Designing a minibinder against a DUF3795 protein

The target is a DUF3795 domain-containing protein from Candidatus Cloacimonas sp., and the sequence used may cover just one domain. The site is a surface of helices and loops that mixes aromatic, aliphatic and charged side chains. The binder has 80 residues and three helices.

Target sequence: MKKLISACGIDCSKCEAYIATINDDNDLRQKVAVEWSKRYQHQMSHAEINCNACQSEGIKFSWCAKCPIRACATAKGYRTCAECSDLPCDTNKFLYEVAPEALANLKELM

Starting binder: NNSGSYLSKEMMREVRRMMRMAERRVEKEGIEDKEEKKKKLSKYVLDYLDKVEYKSEEEREDARGFFKSMMFLYDLYNQQ

The two are predicted to dock like this:
């Protein structure tokens, strides 16, 4: 499967919300809605589980739509933080402290 | 001014600190089930955020939104 590297380096192609969206799979949307509602203590319905991936022009899951890392990259005209000379920066460095593979994904693009 | 709020750098640092504290707390508790670990991490940070003295309800909502975005990315990474 082709990788879809987000602005921060996470691979969107493995996200269940993305998978449910591209397959129009309402059973998966319902599964995700139940699991994420419990995990994040935030009630959501299957109708909210839509995401066309971080750097697409389509709809994004609400938390991705509000992501400060994505917002920064977009404002600078970058597809990912791999294009930024300040990588890692104050906005994204915490992610790489706990998720170093995301930084490795960005380095593969450089 | 009704534009969306951006969190201050100081608030973003506090949220990151809370996430690290919650992670250490979960580790000390010996929780090994991945889903229970994620649920506990989220609960602990939300509890910490409830104790913050906010300047407005808007700031409170922004801080919680920022946390959910960051925890979602953290959890998505751990699925890969």
């Amino acid at each position: 499967m082709k990788k879809l590297i987000s602005a921060c380096g996470i691979d969107c192609s493995k996200c269940e919300a993305y998978i449910a969206t591209i397959n129009d799979d309402n059973d998966l949307r319902q599964k995700v809605a139940v699991e994420w509602s419990k995990r994040y203590q935030h009630q959501m319905s299957h109708a909210e589980i839509n995401c066309n991936a971080c750097q697409s022009e389509g709809i994004k899951f609400s938390w991705c739509a509000k992501c400060p890392i994505r917002a920064c990259a977009t404002a600078k005209g970058y597809r990912t933080c791999a294009e930024c000379s300040d990588l890692p920066c104050d906005t994204n460095k915490f992610l790489y402290e706990v998720a170093p593979e995301a930084l490795a994904n960005l380095k593969e693009l450089m | 001014n009704n534009s969306g709020s951006y969190l201050s750098k100081e608030m973003m640092r506090e949220v990151r600190r809370m996430m690290r504290m919650a992670e250490r707390r979960v580790e000390k508790e010996g929780i090994e089930d991945k889903e229970e670990k994620k649920k506990k991490l989220s609960k602990y940070v939300l509890d910490y955020l409830d104790k913050v003295e906010y300047k407005s309800e808007e700031e409170r909502e922004d801080a919680r939104g920022f946390f959910k975005s960051m925890m979602f990315l953290y959890d998505l990474y751990n699925q890969q």

All structures and effects on binding described here come from computer prediction, not laboratory measurement. Each mutant is built on and compared with the reference, the best design so far. Residues belong to the binder unless marked as the target's. Mutations come in pairs, so an outcome can rarely be assigned to just one.

How does F66Y+M70I, in helix 3, compare with the starting design?

Result: It ranks about the same, and the start remains the reference. Tyrosine rests against target P68 as phenylalanine did. Isoleucine keeps methionine's contact with target F94 but loses target P68, while D62 gains a salt bridge to target K66. These small changes may offset each other.

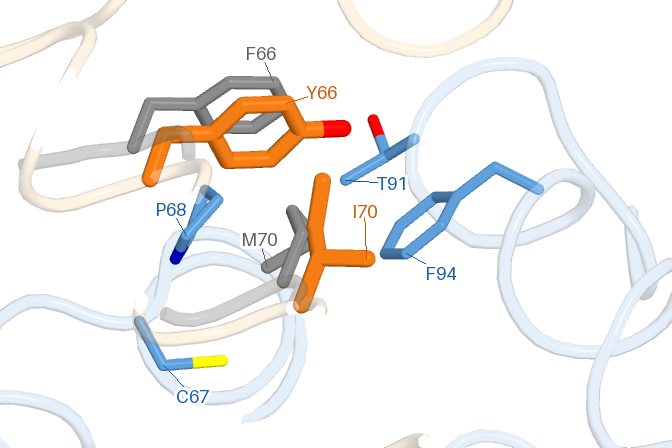
F66Y+M70I near target P68 and F94, with old side chains gray, new ones orange and target residues blue. Only one of the repeated predictions is pictured each time, with dashes for its possible hydrogen bonds; some don't hold up in repeat predictions, and the text doesn't count them.

What does S5I+S42N do, changing the N-terminal loop and helix 2?

Result: The mutant is far more likely to bind, by the model, and becomes the reference. S5 had no stable contact, whereas I5 lies against target K66, their backbones hydrogen-bonded. S42 bonded to the backbone of target R39. The longer asparagine instead touches target Y40 and hydrogen-bonds to its backbone and to target Q41, as suits an amide that can both donate and accept. Either mutation, or both, could supply the gain.

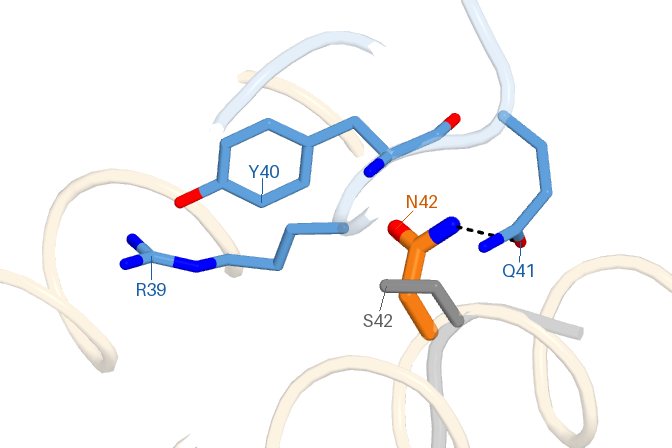
S42N beside target R39, Y40 and Q41.

What happens when R16E+K39D makes helices 1 and 2 more acidic?

Result: The pair is expected to hurt. Glutamate still touches target F94 and removes a like-charge approach to target K93, but gives up arginine's hydrogen bond to the backbone of target D90. D39 turns a simple contact with target R39 into a salt bridge, yet N42 loses both hydrogen bonds. Better charge pairing apparently does not cover the losses.

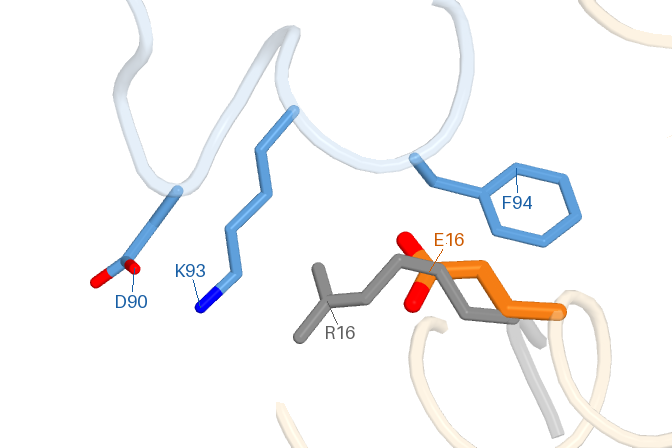
R16E with target D90, K93 and F94.

How does E35K+Y77E, in helices 2 and 3, fare?

Result: It ranks lower. K35 forfeits the salt bridge from E35 to target R39. Y77 lay across target I10, A99 and E101, while glutamate keeps only the packing on target A99 and brings its negative charge near target E101. Both mutations look electrostatically unfavorable.

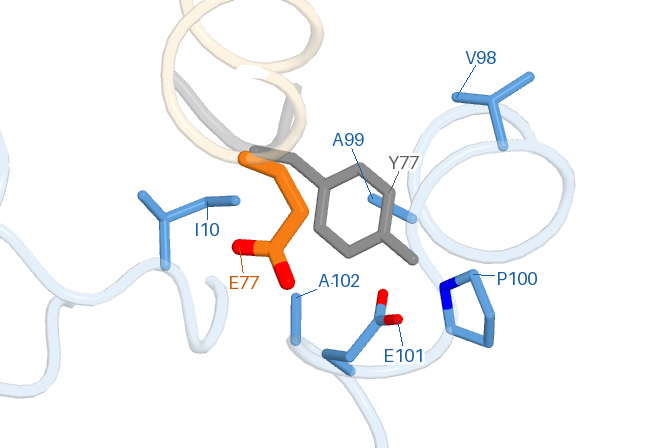
Y77E among target I10, A99 and E101.

What follows from K9E+L73Y, in helices 1 and 3?

Result: Binding becomes far less likely, by the model, which cannot place the binder reliably. In the reference, K9 forms a salt bridge with target D90, and L73 nestles among target C8, I10 and L95. Glutamate could repel that aspartate, and tyrosine may be too large and polar for leucine's niche.

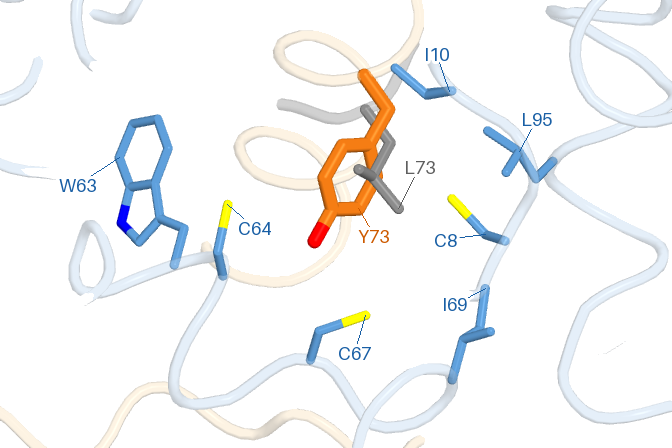
L73Y with target C8, I10 and L95.

Where does K43T+L76F, in helices 2 and 3, rank?

Result: It ranks far lower, with no dependable bound structure. K43 only grazed target Q41, while L76 packed against target I10 and C15. A rigid ring may fit poorly there, although threonine, being branched near the backbone, could also weaken helix 2.

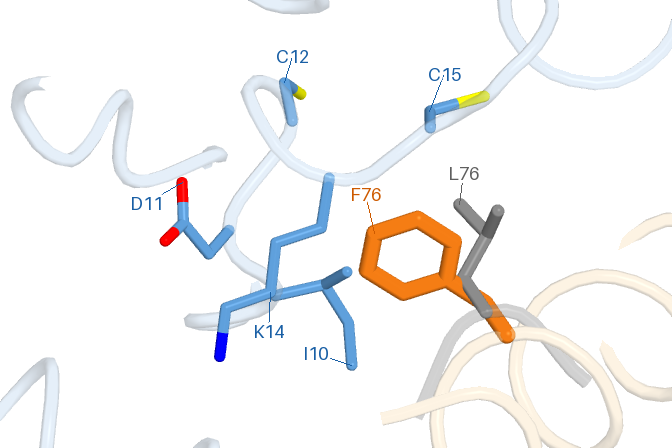
L76F beside target I10 and C15.

What is the effect of K43P+Y74F, in the same two helices?

Result: This pair is expected to hurt greatly, and the binder's placement is uncertain. Phenylalanine lacks only tyrosine's hydroxyl and could in principle preserve its contact with target V98. Proline cannot donate a helical backbone hydrogen bond, making it the likelier culprit, though the two are not separated.

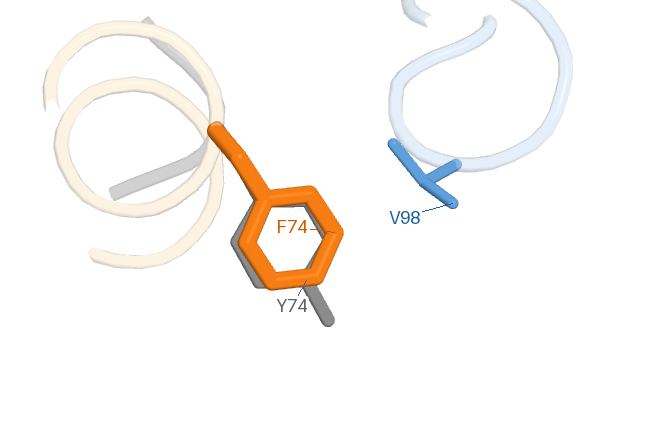
Y74F next to target V98.

Does K39E+L46T, both in helix 2, change the ranking?

Result: The ranking barely moves, so the reference stays. K39 touched target R39, and glutamate touches both target K38 and R39 without a salt bridge. T46 loses leucine's marginal contacts with target Y40 and Q41. N42 loses its hydrogen bonds while K68 gains one to the backbone of target Y40, suggesting that this edge can rearrange at little cost.

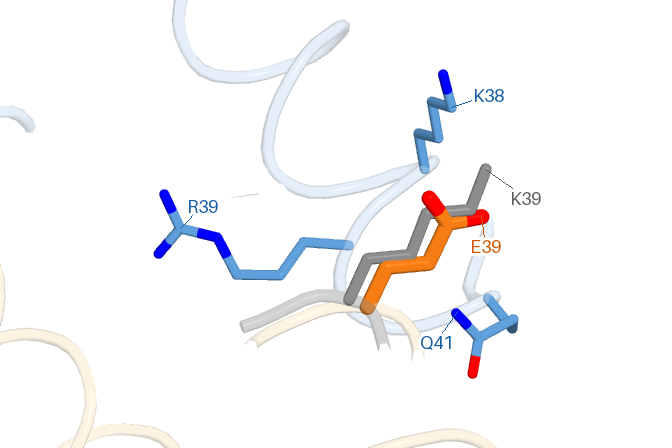
K39E with target K38, R39 and Q41.

How does helix 3 respond to K68P+Y77K?

Result: The mutant is less likely to bind, by the model. Position 68 moves from target W63 to target Y40, and proline may distort the helix. K77 touches target E101 without forming a salt bridge and loses tyrosine's contacts with target I10 and A99. New contacts elsewhere, including a salt bridge from R16 to target E97, do not compensate.

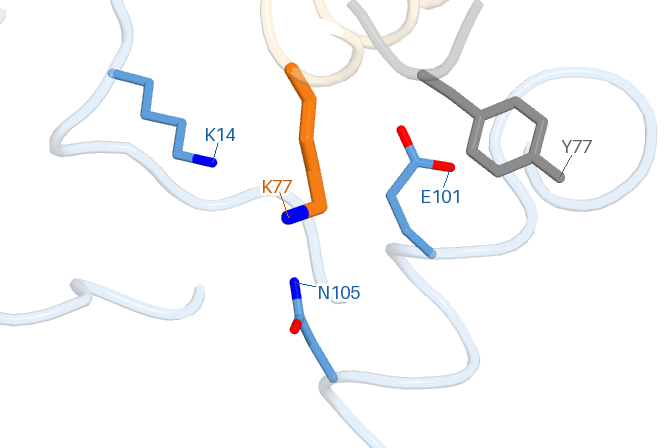
Y77K near target K14, E101 and N105, with the old binder laid onto the new pose.

What comes of S3L+K39Y, in the N-terminal loop and helix 2?

Result: The pair is expected to make little difference and is not kept. Leucine, like serine, only brushes target A71. Tyrosine trades lysine's contact with target R39 for target K38 and Q41. The hydrogen bonds of I5 and N42 disappear, so these bonds alone probably do not explain the gain from S5I+S42N.

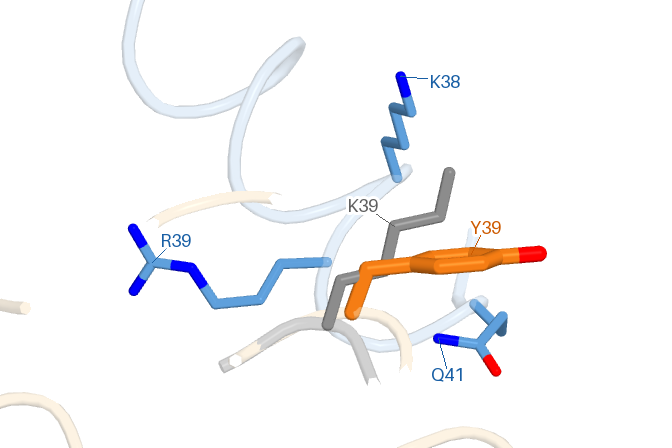
K39Y with target K38, R39 and Q41.

What if K9N+R16I removes two positive charges from helix 1?

Result: The mutant ranks lower. N9 loses the salt bridge to target D90, and I16 keeps contact with target F94 but has no side-chain donor for the backbone of target D90. Both links to that aspartate vanish, which suggests that nonpolar contact alone is insufficient here.

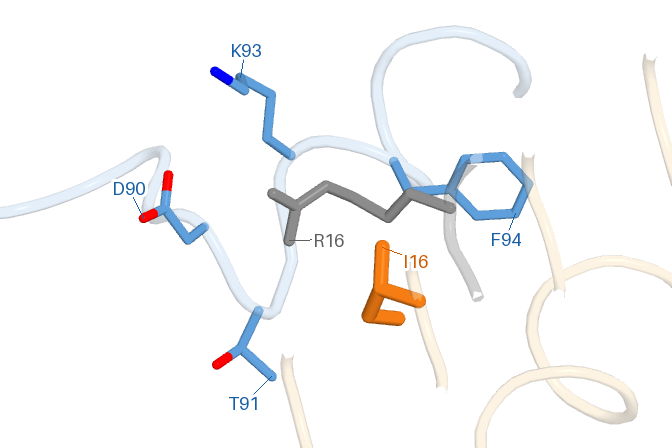
R16I near target D90, K93 and F94.

How do the helix 3 mutations K68I+Y74M perform?

Result: They are expected to hurt. Each keeps its predecessor's partner, target W63 for I68 and target V98 for M74, so the direct contacts do not explain the drop. Nearby, S69 loses its hydrogen bond to the backbone of target W63 and M70 leaves target P68, perhaps because the helix sits differently.

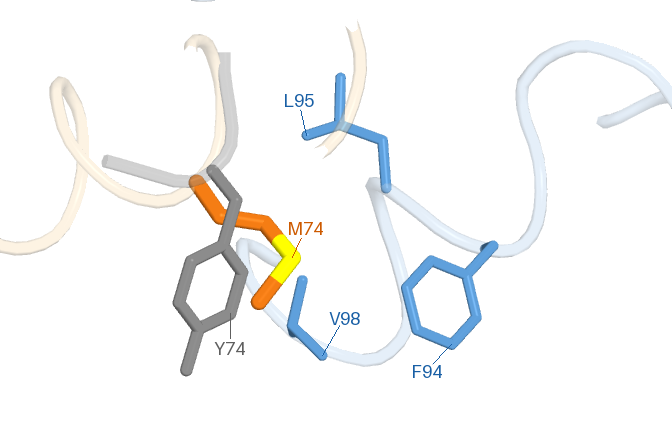
Y74M with target F94, L95 and V98.

What does the model make of R16G+L76H, in helices 1 and 3?

Result: It finds binding less likely. Glycine hardly reaches target F94, loses the bond to target D90 and tends to loosen a helix. Histidine keeps target C15 but exchanges target I10 for target W36. As with phenylalanine, a ring may be the wrong shape for position 76.

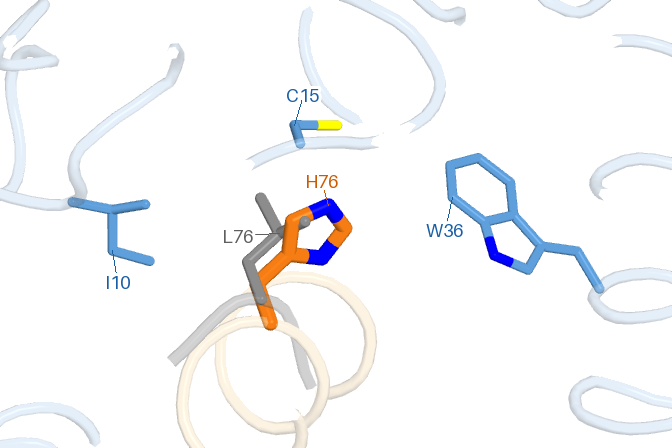
L76H among target I10, C15 and W36.

How does I5P+K68L, in the N-terminal loop and helix 3, compare?

Result: It ranks far lower and yields no trustworthy complex. Proline lacks the backbone NH that I5 may use to bond with target K66, but other mutants lose that bond harmlessly. Branched leucine may fit against target W63 less well than lysine's slender chain. The cause remains unresolved.

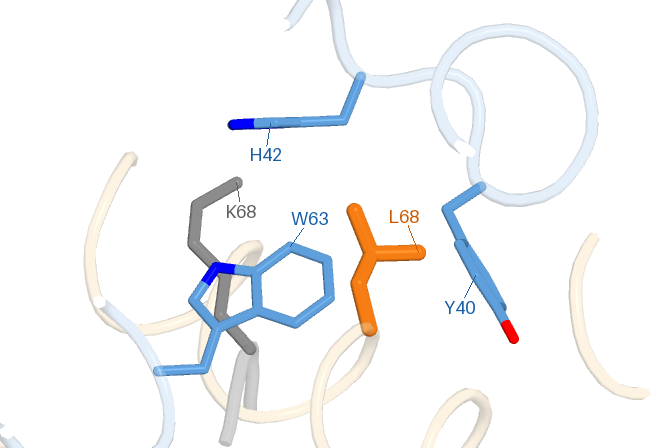
K68L beside target Y40, H42 and W63.

What happens with K68M+F72H, a turn apart on helix 3?

Result: The pair is expected to hurt severely, leaving the binding position unclear. K68 touched target W63, while F72 sat within a largely aromatic pocket of target W36, Y40, F61, W63 and C64. The smaller, more polar histidine probably fills this pocket poorly, though this mutant alone cannot clear methionine.

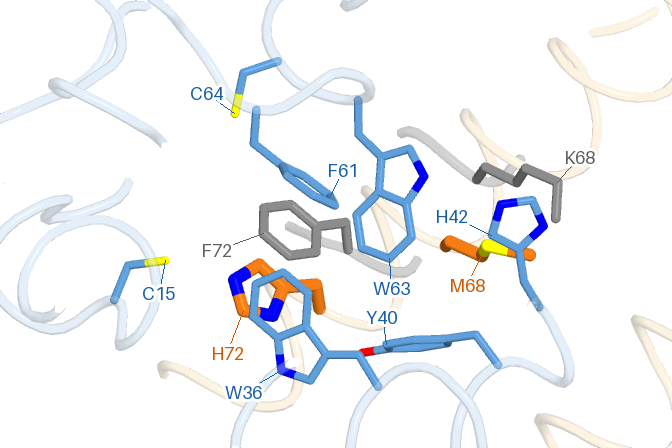
K68M+F72H with target W36, Y40, F61, W63 and C64.

Does G4E+K39Q, in the N-terminal loop and helix 2, make a difference?

Result: The mutant is about as likely to bind, by the model, and the reference stands. E4 loses glycine's faint contacts with target K66, C67 and A71. Glutamine keeps lysine's contact with target R39 and adds target K38. Both positions appear tolerant.

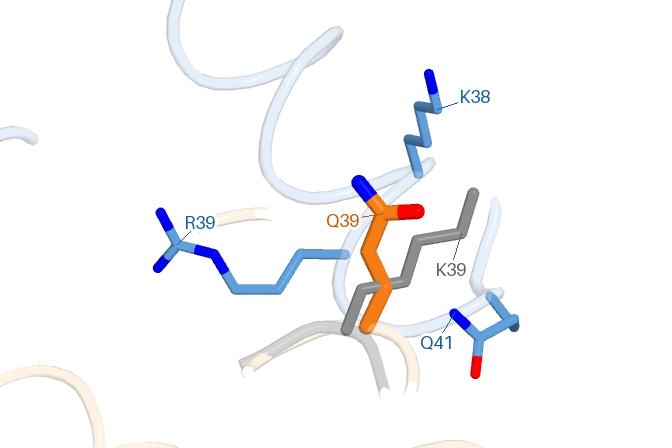
K39Q beside target K38, R39 and Q41.

Where do the aromatic substitutions L46W+Y77H, in helices 2 and 3, leave the design?

Result: It ranks lower. Despite its bulk, tryptophan only skims target Y40 and Q41, as leucine did. Histidine retains target A99 and E101 and adds a hydrogen bond to the backbone of target V98, but loses target I10. All three replacements of Y77 accompany a drop, so its large ring may suit this surface best.

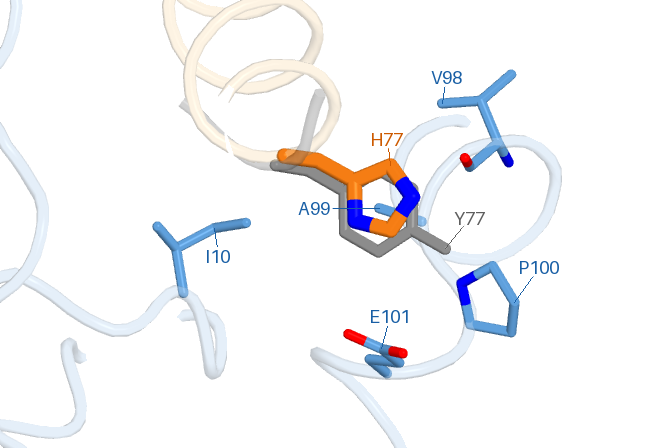
Y77H with target I10, V98, A99 and E101.

What do the neighboring helix 3 mutations D75N+L76I do?

Result: They are expected to help, and this mutant becomes the reference. Asparagine keeps aspartate's hydrogen bond to target Y40 without the charge, though it no longer packs against that residue. Isoleucine touches target I10 and C15, as leucine did. K39 gains contacts with target K38 and Q41, while I5 loses its backbone bond. A neutral amide may be easier to bury, or isoleucine may fit more snugly, but the contacts do not settle which.

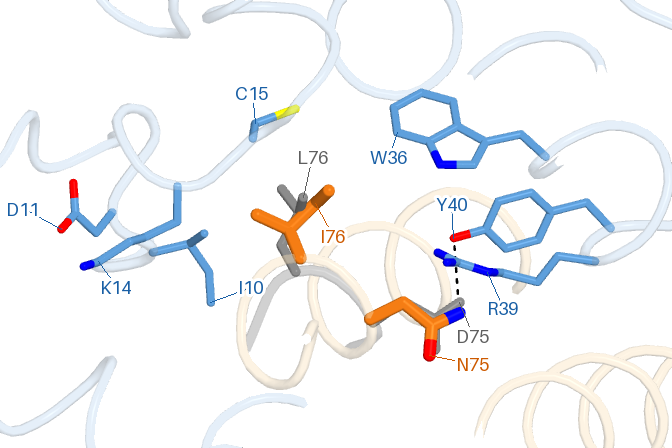
D75N+L76I with target I10, C15 and Y40.

How does K39E+K68M, in helices 2 and 3, fare on this reference?

Result: It ranks higher and becomes the reference. E39 preserves lysine's contacts with target K38 and R39 and the backbone hydrogen bond to target Q41, with a charge better suited to those basic neighbors. Unbranched, nonpolar M68 keeps target W63 and adds target Y40. Since K39E had no net effect alongside L46T, methionine may contribute more, though the background differs. Its success here also points to F72H as the problem in K68M+F72H. Y77 loses target I10, so that particular contact seems dispensable.

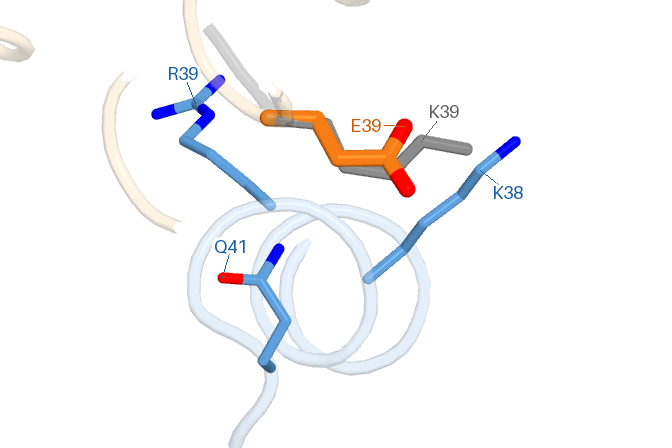
K39E against target K38, R39 and Q41.

The best design overall carries S5I+K39E+S42N+K68M+D75N+L76I. It is far more likely to bind than the start, by the model, and its interface is predicted with confidence.

Final binder: NNSGIYLSKEMMREVRRMMRMAERRVEKEGIEDKEEKKEKLNKYVLDYLDKVEYKSEEEREDARGFFMSMMFLYNIYNQQ

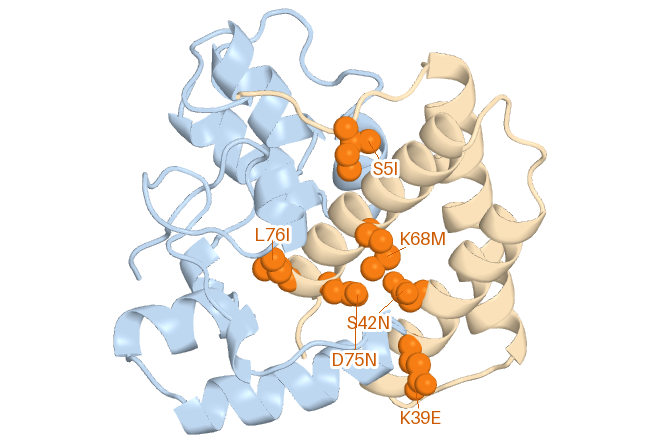
The whole final complex, with the target pale blue, the binder pale orange and side chains that differ from the start shown as orange spheres.

The predictions favor an interface centered on helix 3. They prefer phenylalanine at 72 in the target's aromatic pocket, leucine at 73 against target C8, I10 and L95, and an aliphatic side chain at 76 against target I10 and C15. Around these, the best design has methionine at 68 over target Y40 and W63, asparagine at 75 bonding to target Y40, and tyrosines at 74 and 77 along the target's V98 to E101 stretch.

Flanking this core, the predictions favor K9 and R16 facing target D90, E35 pairing with target R39, and the combination of I5 near the target's K66 with N42 beside target Y40 and Q41. Positions 3, 4 and 39 appear more permissive. With the caution that every mutation had a partner, they argue against rings at 76, tyrosine at 73, histidine at 72, proline at 5, 43 or 68, branched side chains at 68, and replacing K9, R16, K43, Y74 or Y77.